# Antibody Fv design against a bacterial nuclear transport factor 2 family protein

Target, a nuclear transport factor 2 family protein: MILRDWVNSLFAAIDRQDAAAFAAFLAEDARFAFGNLPAVAGRDAIREFVAGFFASIRAVSHSVPDAWQSGDALTCRGEVTYTRHDGSTLTVPFANVLLMAGDRVRDYRIYADTSALYAAQ

Starting Fv, numbered sequentially along each chain: VH: EVKLVESGGGLVQPGGSLRLACATSGFTFGGYLSSWVRQPPGKALEWLGFIRNKNNDETTEYSASVKGRFTISRDNSQSSLYLQMNTLRAEDSATYYCARRVWLGMQYVEYWGQGTLVTVSA VL: DIVMTQSPSSLAVSAGEKVTMNCKSSQSLSPSEEEVQYLAWYQQKPGQSPKLLIYWALFRASGVPDRFTGSGSGTDFALTISSVQAEDLAVYYCKQSYKGSTFGGGTKLEIK

Backbone model:
Amino acid sequence: MILRDWVNSLFAAIDRQDAAAFAAFLAEDARFAFGNLPAVAGRDAIREFVAGFFASIRAVSHSVPDAWQSGDALTCRGEVTYTRHDGSTLTVPFANVLLMAGDRVRDYRIYADTSALYAAQ
Amino acid sequence: EVKLVESGGGLVQPGGSLRLACATSGFTFGGYLSSWVRQPPGKALEWLGFIRNKNNDETTEYSASVKGRFTISRDNSQSSLYLQMNTLRAEDSATYYCARRVWLGMQYVEYWGQGTLVTVSA
Amino acid sequence: DIVMTQSPSSLAVSAGEKVTMNCKSSQSLSPSEEEVQYLAWYQQKPGQSPKLLIYWALFRASGVPDRFTGSGSGTDFALTISSVQAEDLAVYYCKQSYKGSTFGGGTKLEIK
């Protein structure tokens, strides 16, 4: 599977808010880190975490124009748009660094500043 | 404003059954985990069990003290959580709370009801 | 089952003092010290429902004043109130959510 097709499949699962399909990209012992949060460890725990996040928003959409792979490291970047339950949106830049173990992601790291998504008050 | 309201508490005899309900009012973003917790008068909080959301197949876990006697269920069409309590004992007398942990962006928020009193007495 | 032990069972302090209360679990609440620690702290004021203060050992819930600080990892956790105020009169509970859930026995805080 070529890199672009793989990246498109990953973000298609995310953008339809399919936590189970997203988790299927992960190794059983994967780690998932969003921004400054501590890593969530294990495929099942990551599925639960991601399902919780998906429930907090109405929709998510990624634009991922750039992706690279060097050895086991896959990097991609673009913009993500979140639609809140009230219909308003937030668009921020993002980057992912993914460390692969075979055809599964072992370490899924997201660099994005979503502090404005649900700011206090 | 999000509110959780428990109902169905009351007086029941030992060996009896009771069904508690927890209704959500106000705007919600959908639940992640829904839990039942009880507190006997003057005593510590005791977790009873939780039910996961539909995306996690609504699986349940229970404390050893109630496993086999209590059943947690939910009705997503009515945003309701239930606790079916069977084979009640005097030590089940407590205020029963529902709680809902919700992911709000990158933070957890927890909503708690005001509690409903269950008294198990001959 | 994971047993949660809180200490002290009660304490009384003057307003403005720093308070630390402890929570110990019978098992680690995480696969490692650098991963999510499944420990929460709750405040229950007299006559009220519990309120979440701290989740994942370290993170304040929305609306919680910054005088409340969680710390610790593995099996040893603490809640610190940097300058106690009159409205902090409550019982404080820790709870693990790593395997099922278990509350500790609580620490009652009184203001002299």

All structures and outcomes here are predicted by computation, and none has been checked in an experiment.

## CDR-H3 and its neighbouring loops

If VH Tyr32 to Arg, VH Gly105 to Trp, VH Met106 to Tyr and VL Glu35 to Tyr are made, binding is likely to be far poorer. In the starting design, Tyr32 hydrogen-bonds to target Glu48, Met106 rests against target Phe34, Leu37 and Phe53, and Glu35 forms a salt bridge with target Arg31. The mutant has no reliable bound structure. Bulky rings at VH 105 and 106 may crowd the site, but no edit is isolated.

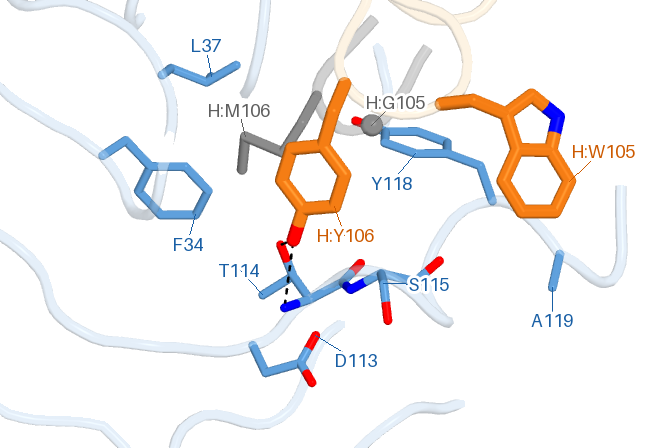
VH Met106 to Tyr and Gly105 to Trp near target Phe34, Leu37 and Tyr118, with old side chains gray, new ones orange and target residues blue. Throughout, dashed lines are the polar contacts of just the one model drawn; only those that persist from model to model count as bonds in the text.

A mutant with VH Leu104 to Tyr and VL Tyr38 to Phe should come out far behind the incumbent, still the starting design. Leu104 lies against target Tyr118, while Tyr38 only grazes target Val40 and Ala45. The mutant cannot be placed with confidence, and these modest contacts do not explain why.

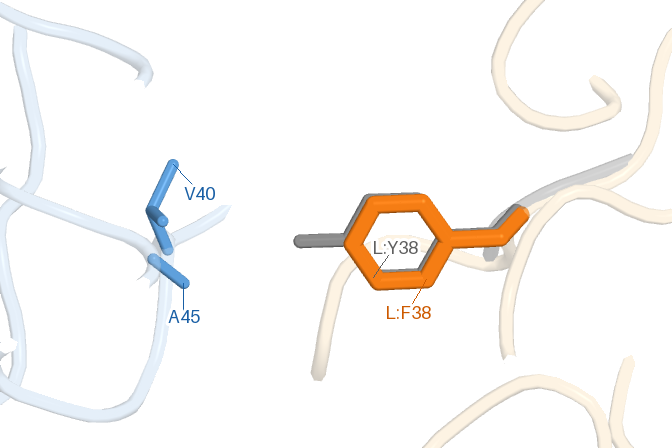
VL Tyr38 to Phe, overlaid on the earlier pose, with target Val40 and Ala45.

## CDR-H2 and the flanking contacts

With VH Phe29 to Tyr and VH Asn56 to Leu, the predicted interaction benefits greatly. Tyr29 keeps the contact with target His85 but gives up target Tyr118. Asn56 meets only target Glu48, whereas Leu56 spreads over Arg47, Glu48 and Ala51 of the helix, where a nonpolar side chain can cover alanine and the carbon stems of charged residues. Next door, VH Asn55 gains hydrogen bonds to the backbone of target Gln17 and Ala19 and packs against Ala51. A better-seated CDR-H2 is a plausible cause, though the edits are not separated. Both are carried forward in the new incumbent.

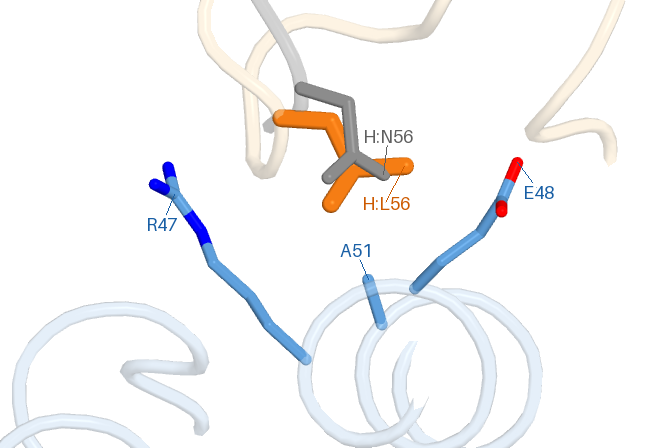
VH Asn56 to Leu with target Arg47, Glu48 and Ala51.

If VH Asn55 to Asp, VH Asp57 to Asn, VL Glu35 to Phe and VL Val36 to Pro are combined, binding is likely to be much weaker. No dependable pose emerges, but the chemistry suggests several costs. Asp55 lacks the amide that can donate hydrogen bonds to the target backbone. Asn57 and Phe35 cannot keep the salt bridges to target Arg47 and Arg31, respectively. Proline has no backbone NH, which may break the main-chain bond from VL 36 to target Ala39.

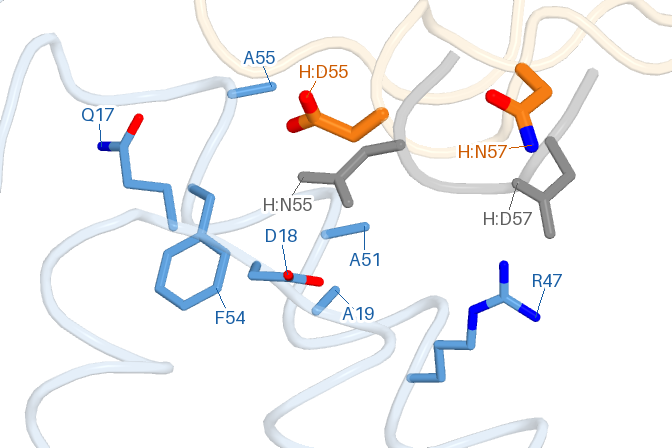
VH Asn55 to Asp and Asp57 to Asn with target Gln17, Ala19 and Arg47.

If VH Asn55 to Gln and VL Glu34 to Asp are tested, the mutant should come out about level with the incumbent. Gln55 preserves the hydrogen bonds to target Gln17, Ala19 and Arg47, although it no longer packs against Ala51. VL 34 stays at the fringe of the interface. Each edit keeps its functional group, which probably explains the tolerance; neither is retained.

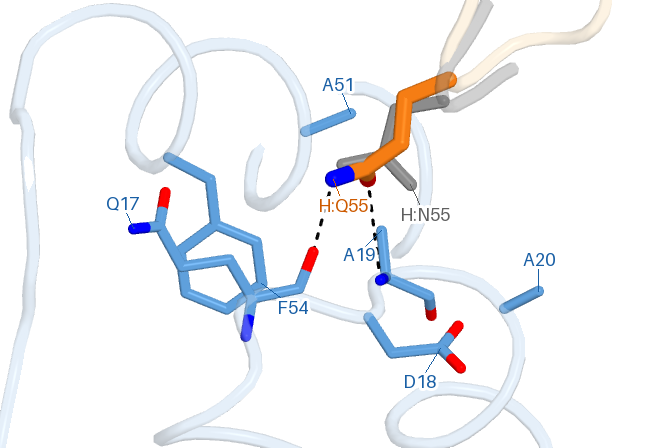
VH Asn55 to Gln with target Gln17, Ala19 and Ala51.

The modelled interaction suffers severely with VH Tyr29 to Lys, VH Leu56 to Ile, VL Glu35 to Arg and VL Phe59 to Leu. The mutant finds no trustworthy pose. Arg35 would put a positive charge beside target Arg31, in place of a salt bridge. The other edits remove rings from target His85 and Pro38 and reshape the side chain on the helix, so the loss could have several sources.

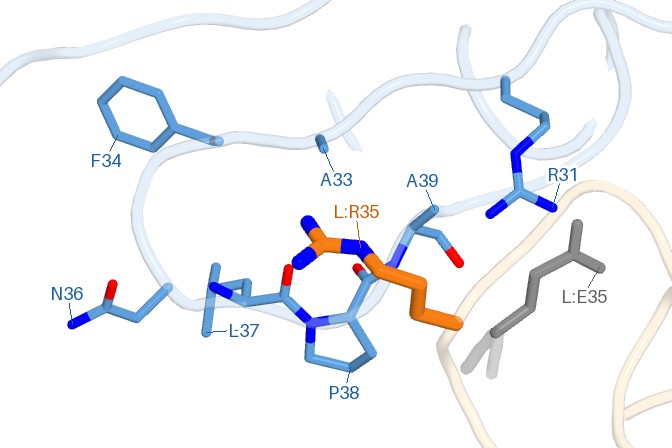
VL Glu35 to Arg, overlaid on the earlier pose, with target Arg31, Pro38 and Ala39.

If VH Arg52 to Asn, VH Asn53 to Val, VH Asn55 to Gln and VL Trp56 to Met are made, binding is likely to be far poorer. The bound arrangement is uncertain. Gln55 is tolerated in an earlier mutant and Asn53 has little target contact. The likelier causes are losing the salt bridge from Arg52 to target Glu48 and the broad ring of Trp56, which covers target Leu37, Pro38 and Phe49.

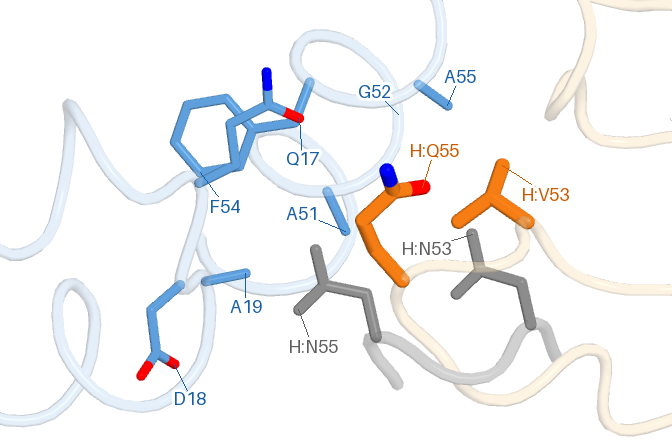
VH Asn55 to Gln and Asn53 to Val with target Gln17, Ala19, Ala51 and Ala55.

## The hydrophobic patch and the helix beside it

The mutant with VH Gly105 to Glu and VH Met106 to Leu should come out behind the incumbent. Glu105 presses against target Tyr118, which glycine only brushes. Leu106 also turns to Tyr118, leaving the patch of target Phe34, Leu37 and Phe53 that methionine occupies. VH Trp103 picks up Leu37 and Phe53, but VL Trp56 loses Leu37. The loop seems to rearrange unfavourably, and either edit could be responsible.

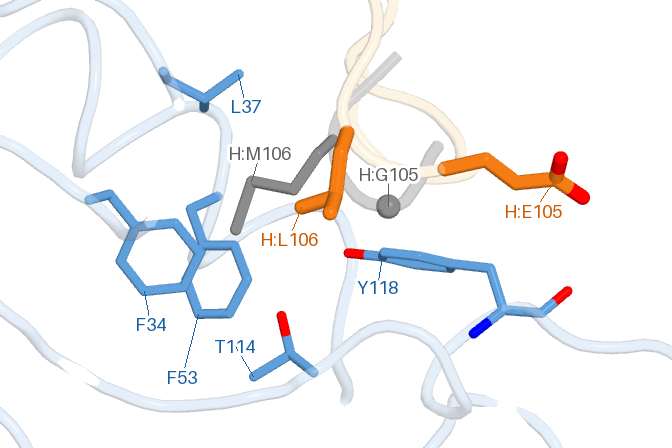
VH Met106 to Leu and Gly105 to Glu with target Phe34, Leu37, Phe53 and Tyr118.

With VH Gly30 to Lys and VL Trp56 to Leu, the predicted interaction suffers heavily. No convincing complex is obtained. Leucine, like methionine before it, may be too small to replace tryptophan across target Leu37, Pro38 and Phe49. Lys30 also adds a long side chain where glycine skims target Ala55.

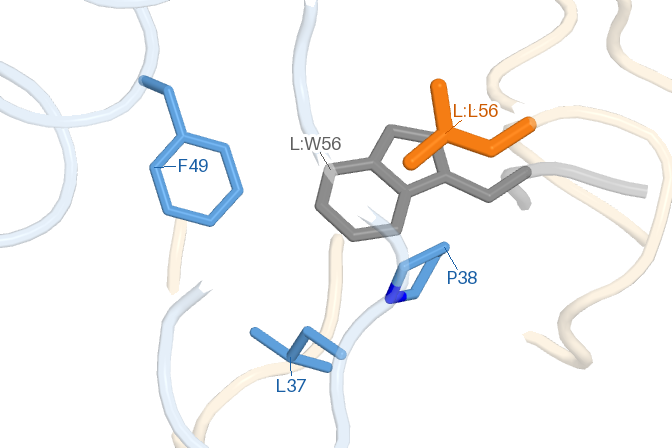
VL Trp56 to Leu with target Leu37, Pro38 and Phe49.

If VH Tyr29 to Ser, VH Gly30 to Ala, VH Asn55 to Lys and VL Ser32 to Ala are introduced, binding is likely to be much poorer. Ser29 trades ring packing on target His85 for a hydrogen bond to the backbone of target Ala55. Lys55 reaches target Gln17 and Phe54 but abandons the backbone bonding of asparagine. Ala30 remains marginal, and Ala32 loses a faint contact with target Arg31. The new contacts apparently do not repay the old ones.

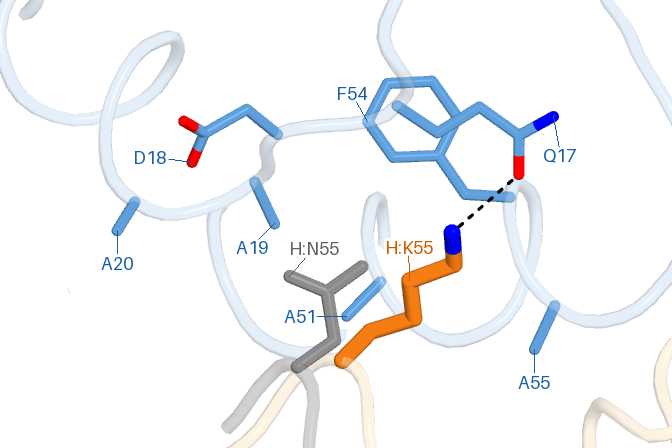
VH Asn55 to Lys with target Gln17, Ala19 and Phe54.

If VH Tyr32 to Phe and VL Tyr38 to Leu are tested, the mutant should fall far behind the incumbent. Tyr32 lies against target Glu48 and Gly52, Tyr38 is peripheral, and the mutant has no well-defined pose. The contacts offer little explanation, although this is another large loss involving VL Tyr38, which might support the neighbouring loops.

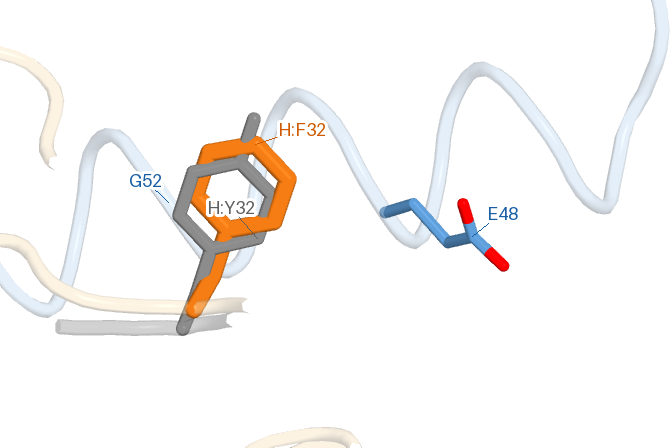
VH Tyr32 to Phe with target Glu48 and Gly52.

## The contacts around target Arg47

The computed interaction suffers greatly with VH Asp57 to Gln and VH Gly105 to Leu. Neutral Gln57 loses the salt bridge to target Arg47, and VH Asn55 lets go of target Ala19 and Ala51. Leu105 packs against target Tyr118, while VH Met106 shifts from target Leu37 toward Tyr118. This echoes the Glu105 mutant and suggests that a side chain at VH 105 displaces its neighbour.

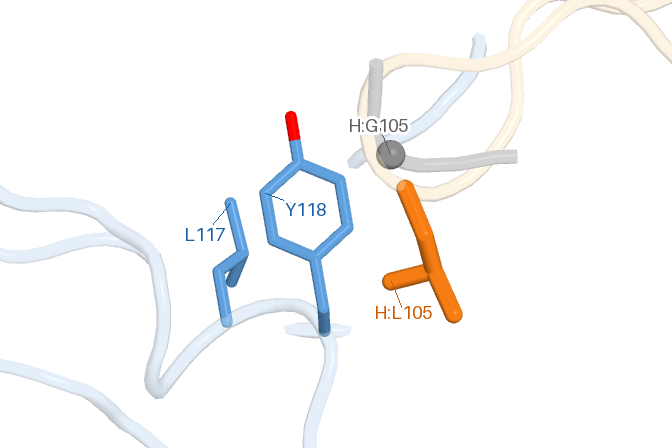
VH Gly105 to Leu with target Leu117 and Tyr118.

If VH Asp57 to Ser and VH Gly105 to Asp are made, binding is likely to be poorer, though less drastically. The salt bridge to target Arg47 disappears again, along with the bond from VH Asn55 to target Ala19. Asp105 meets target Tyr118, and VH Met106 again leaves target Leu37. Acidic and nonpolar replacements for glycine accompany similar shifts, which points to space or backbone shape more than charge.

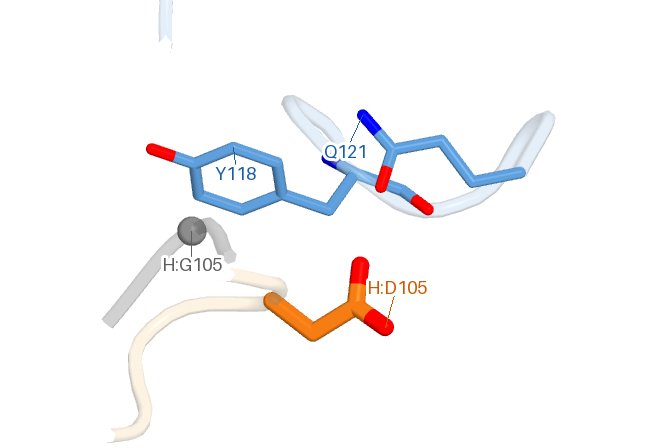
VH Gly105 to Asp with target Tyr118 and Gln121.

A mutant carrying VH Asp57 to Asn and VL Val36 to Ser should finish well behind the incumbent, by a large margin. Asn57 is similar in size to aspartate but uncharged, and makes no lasting target contact. Ser36 gives up valine's packing on target Pro38 and Val40, and its backbone bond moves from target Ala39 to Ala41. The whole pose shifts, and VH Asn55 loses target Ala19, Arg47 and Ala51. Both edits plausibly loosen an anchor.

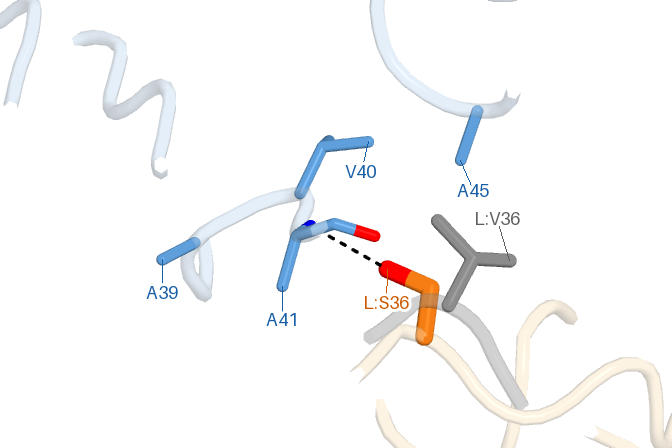
VL Val36 to Ser, with the old binder overlaid on the new pose, near target Ala39, Val40 and Ala41.

## CDR-L1 at target Arg31

With VH Leu104 to Ile, VL Glu33 to Pro, VL Glu34 to Asp and VL Glu35 to Val, the predicted interaction benefits. Asp34 takes over the salt bridge to target Arg31 from Glu35, and VL Ser32 gains a hydrogen bond to the same arginine. Val35 keeps the packing on target Arg31, Ala39 and Ala41. Pro33 makes no steady contact but may stiffen the loop, and Ile104 stays in light touch with target Tyr118. Asp34 brings no gain in its earlier mutant, so it may depend on its new neighbours. All four edits pass into the new incumbent.

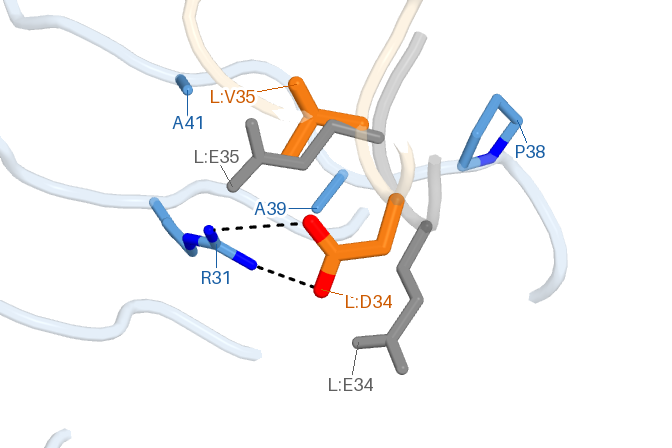
VL Glu35 to Val and Glu34 to Asp with target Arg31, Pro38, Ala39 and Ala41.

## CDR-H3 along the helix

If VH Asn53 to Val and VH Trp103 to Ile are made, binding is likely to be comparable. Val53 loses only faint contacts with target Ala51 and Ala55. Ile103 keeps target Phe49 and Gly52 but lacks tryptophan's reach to Leu37, Phe53 and Ser56, so that extra coverage seems dispensable here. The incumbent is unchanged.

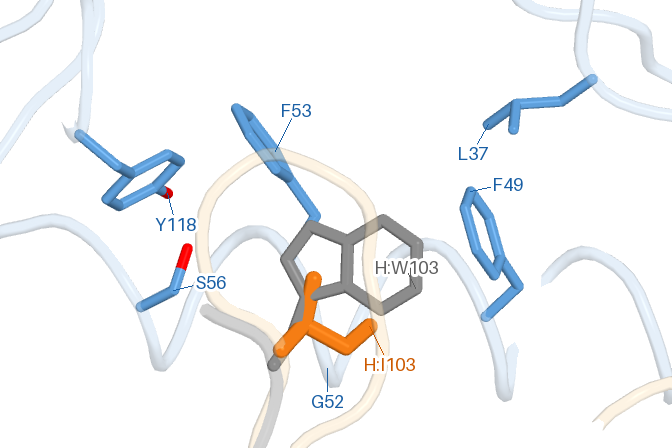
VH Trp103 to Ile with target Leu37, Phe49, Gly52, Phe53 and Ser56.

If VH Tyr32 to Thr and VH Met106 to Leu are tested, the mutant should come out ahead of the incumbent. Thr32 sits lightly by target Ala51, Gly52 and Ala55, where tyrosine packs against Gly52. Leu106 keeps methionine's contacts with target Phe34 and Leu37 and adds Phe49 and Phe53, a good match for a branched nonpolar side chain. Leucine misses this patch when paired with Glu105, so its fit may depend on glycine next door. The edits are not separated, and both are kept.

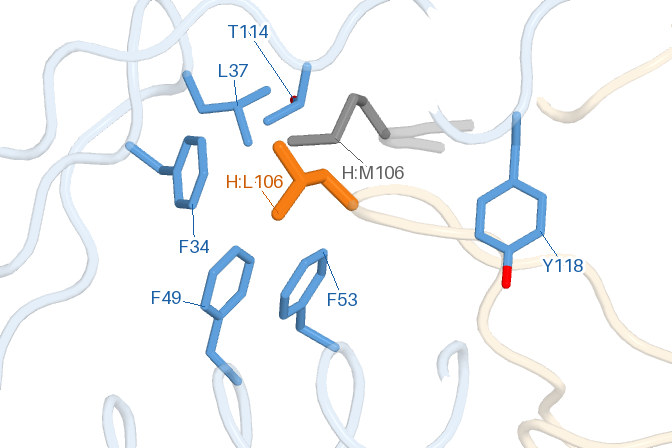
VH Met106 to Leu with target Phe34, Leu37, Phe49 and Phe53.

## The resulting interface

This mutant is the best overall, with a confidently modelled interface and far better predicted binding than the start. It carries VH Tyr29, Thr32, Leu56, Ile104 and Leu106, and VL Pro33, Asp34 and Val35.

Final Fv: VH: EVKLVESGGGLVQPGGSLRLACATSGFTYGGTLSSWVRQPPGKALEWLGFIRNKNLDETTEYSASVKGRFTISRDNSQSSLYLQMNTLRAEDSATYYCARRVWIGLQYVEYWGQGTLVTVSA VL: DIVMTQSPSSLAVSAGEKVTMNCKSSQSLSPSPDVVQYLAWYQQKPGQSPKLLIYWALFRASGVPDRFTGSGSGTDFALTISSVQAEDLAVYYCKQSYKGSTFGGGTKLEIK

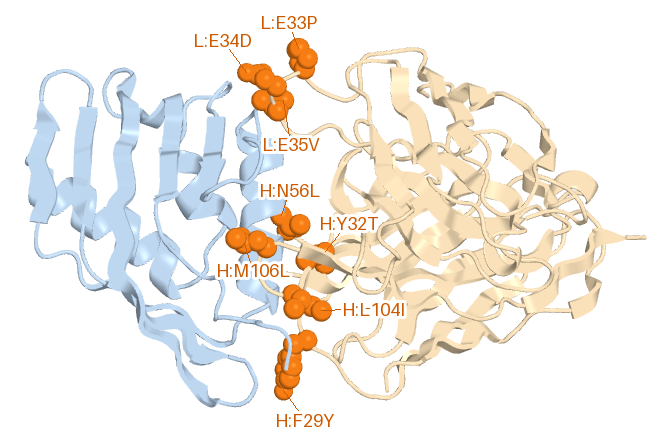
The final complex, with the target pale blue, the binder pale orange and side chains that differ from the start as orange spheres.

Every mutant combines edits, so preferences at single positions are inferences. The predictions favor nonpolar cover for target Phe34, Leu37, Pro38, Phe49 and Phe53, supplied by VH Leu106, a hydrophobic residue at VH 103, and the rings of VL Trp56 and Phe59. Along the helix, they favor VH Arg52 opposite target Glu48, VH Asp57 opposite target Arg47, leucine at VH 56 and an amide at VH 55 to bond with the target backbone. Target His85 suits an aromatic residue at VH 29. Target Arg31 suits a nearby acid, at VL 34 in the best design, with valines at VL 35 and 36 against the adjoining target loop.

The predictions argue against adding side chains at VH Gly30 or Gly105, neutralising VH Asp57, shrinking VL Trp56, replacing VL Val36 or Tyr38, and placing a positive charge beside target Arg31.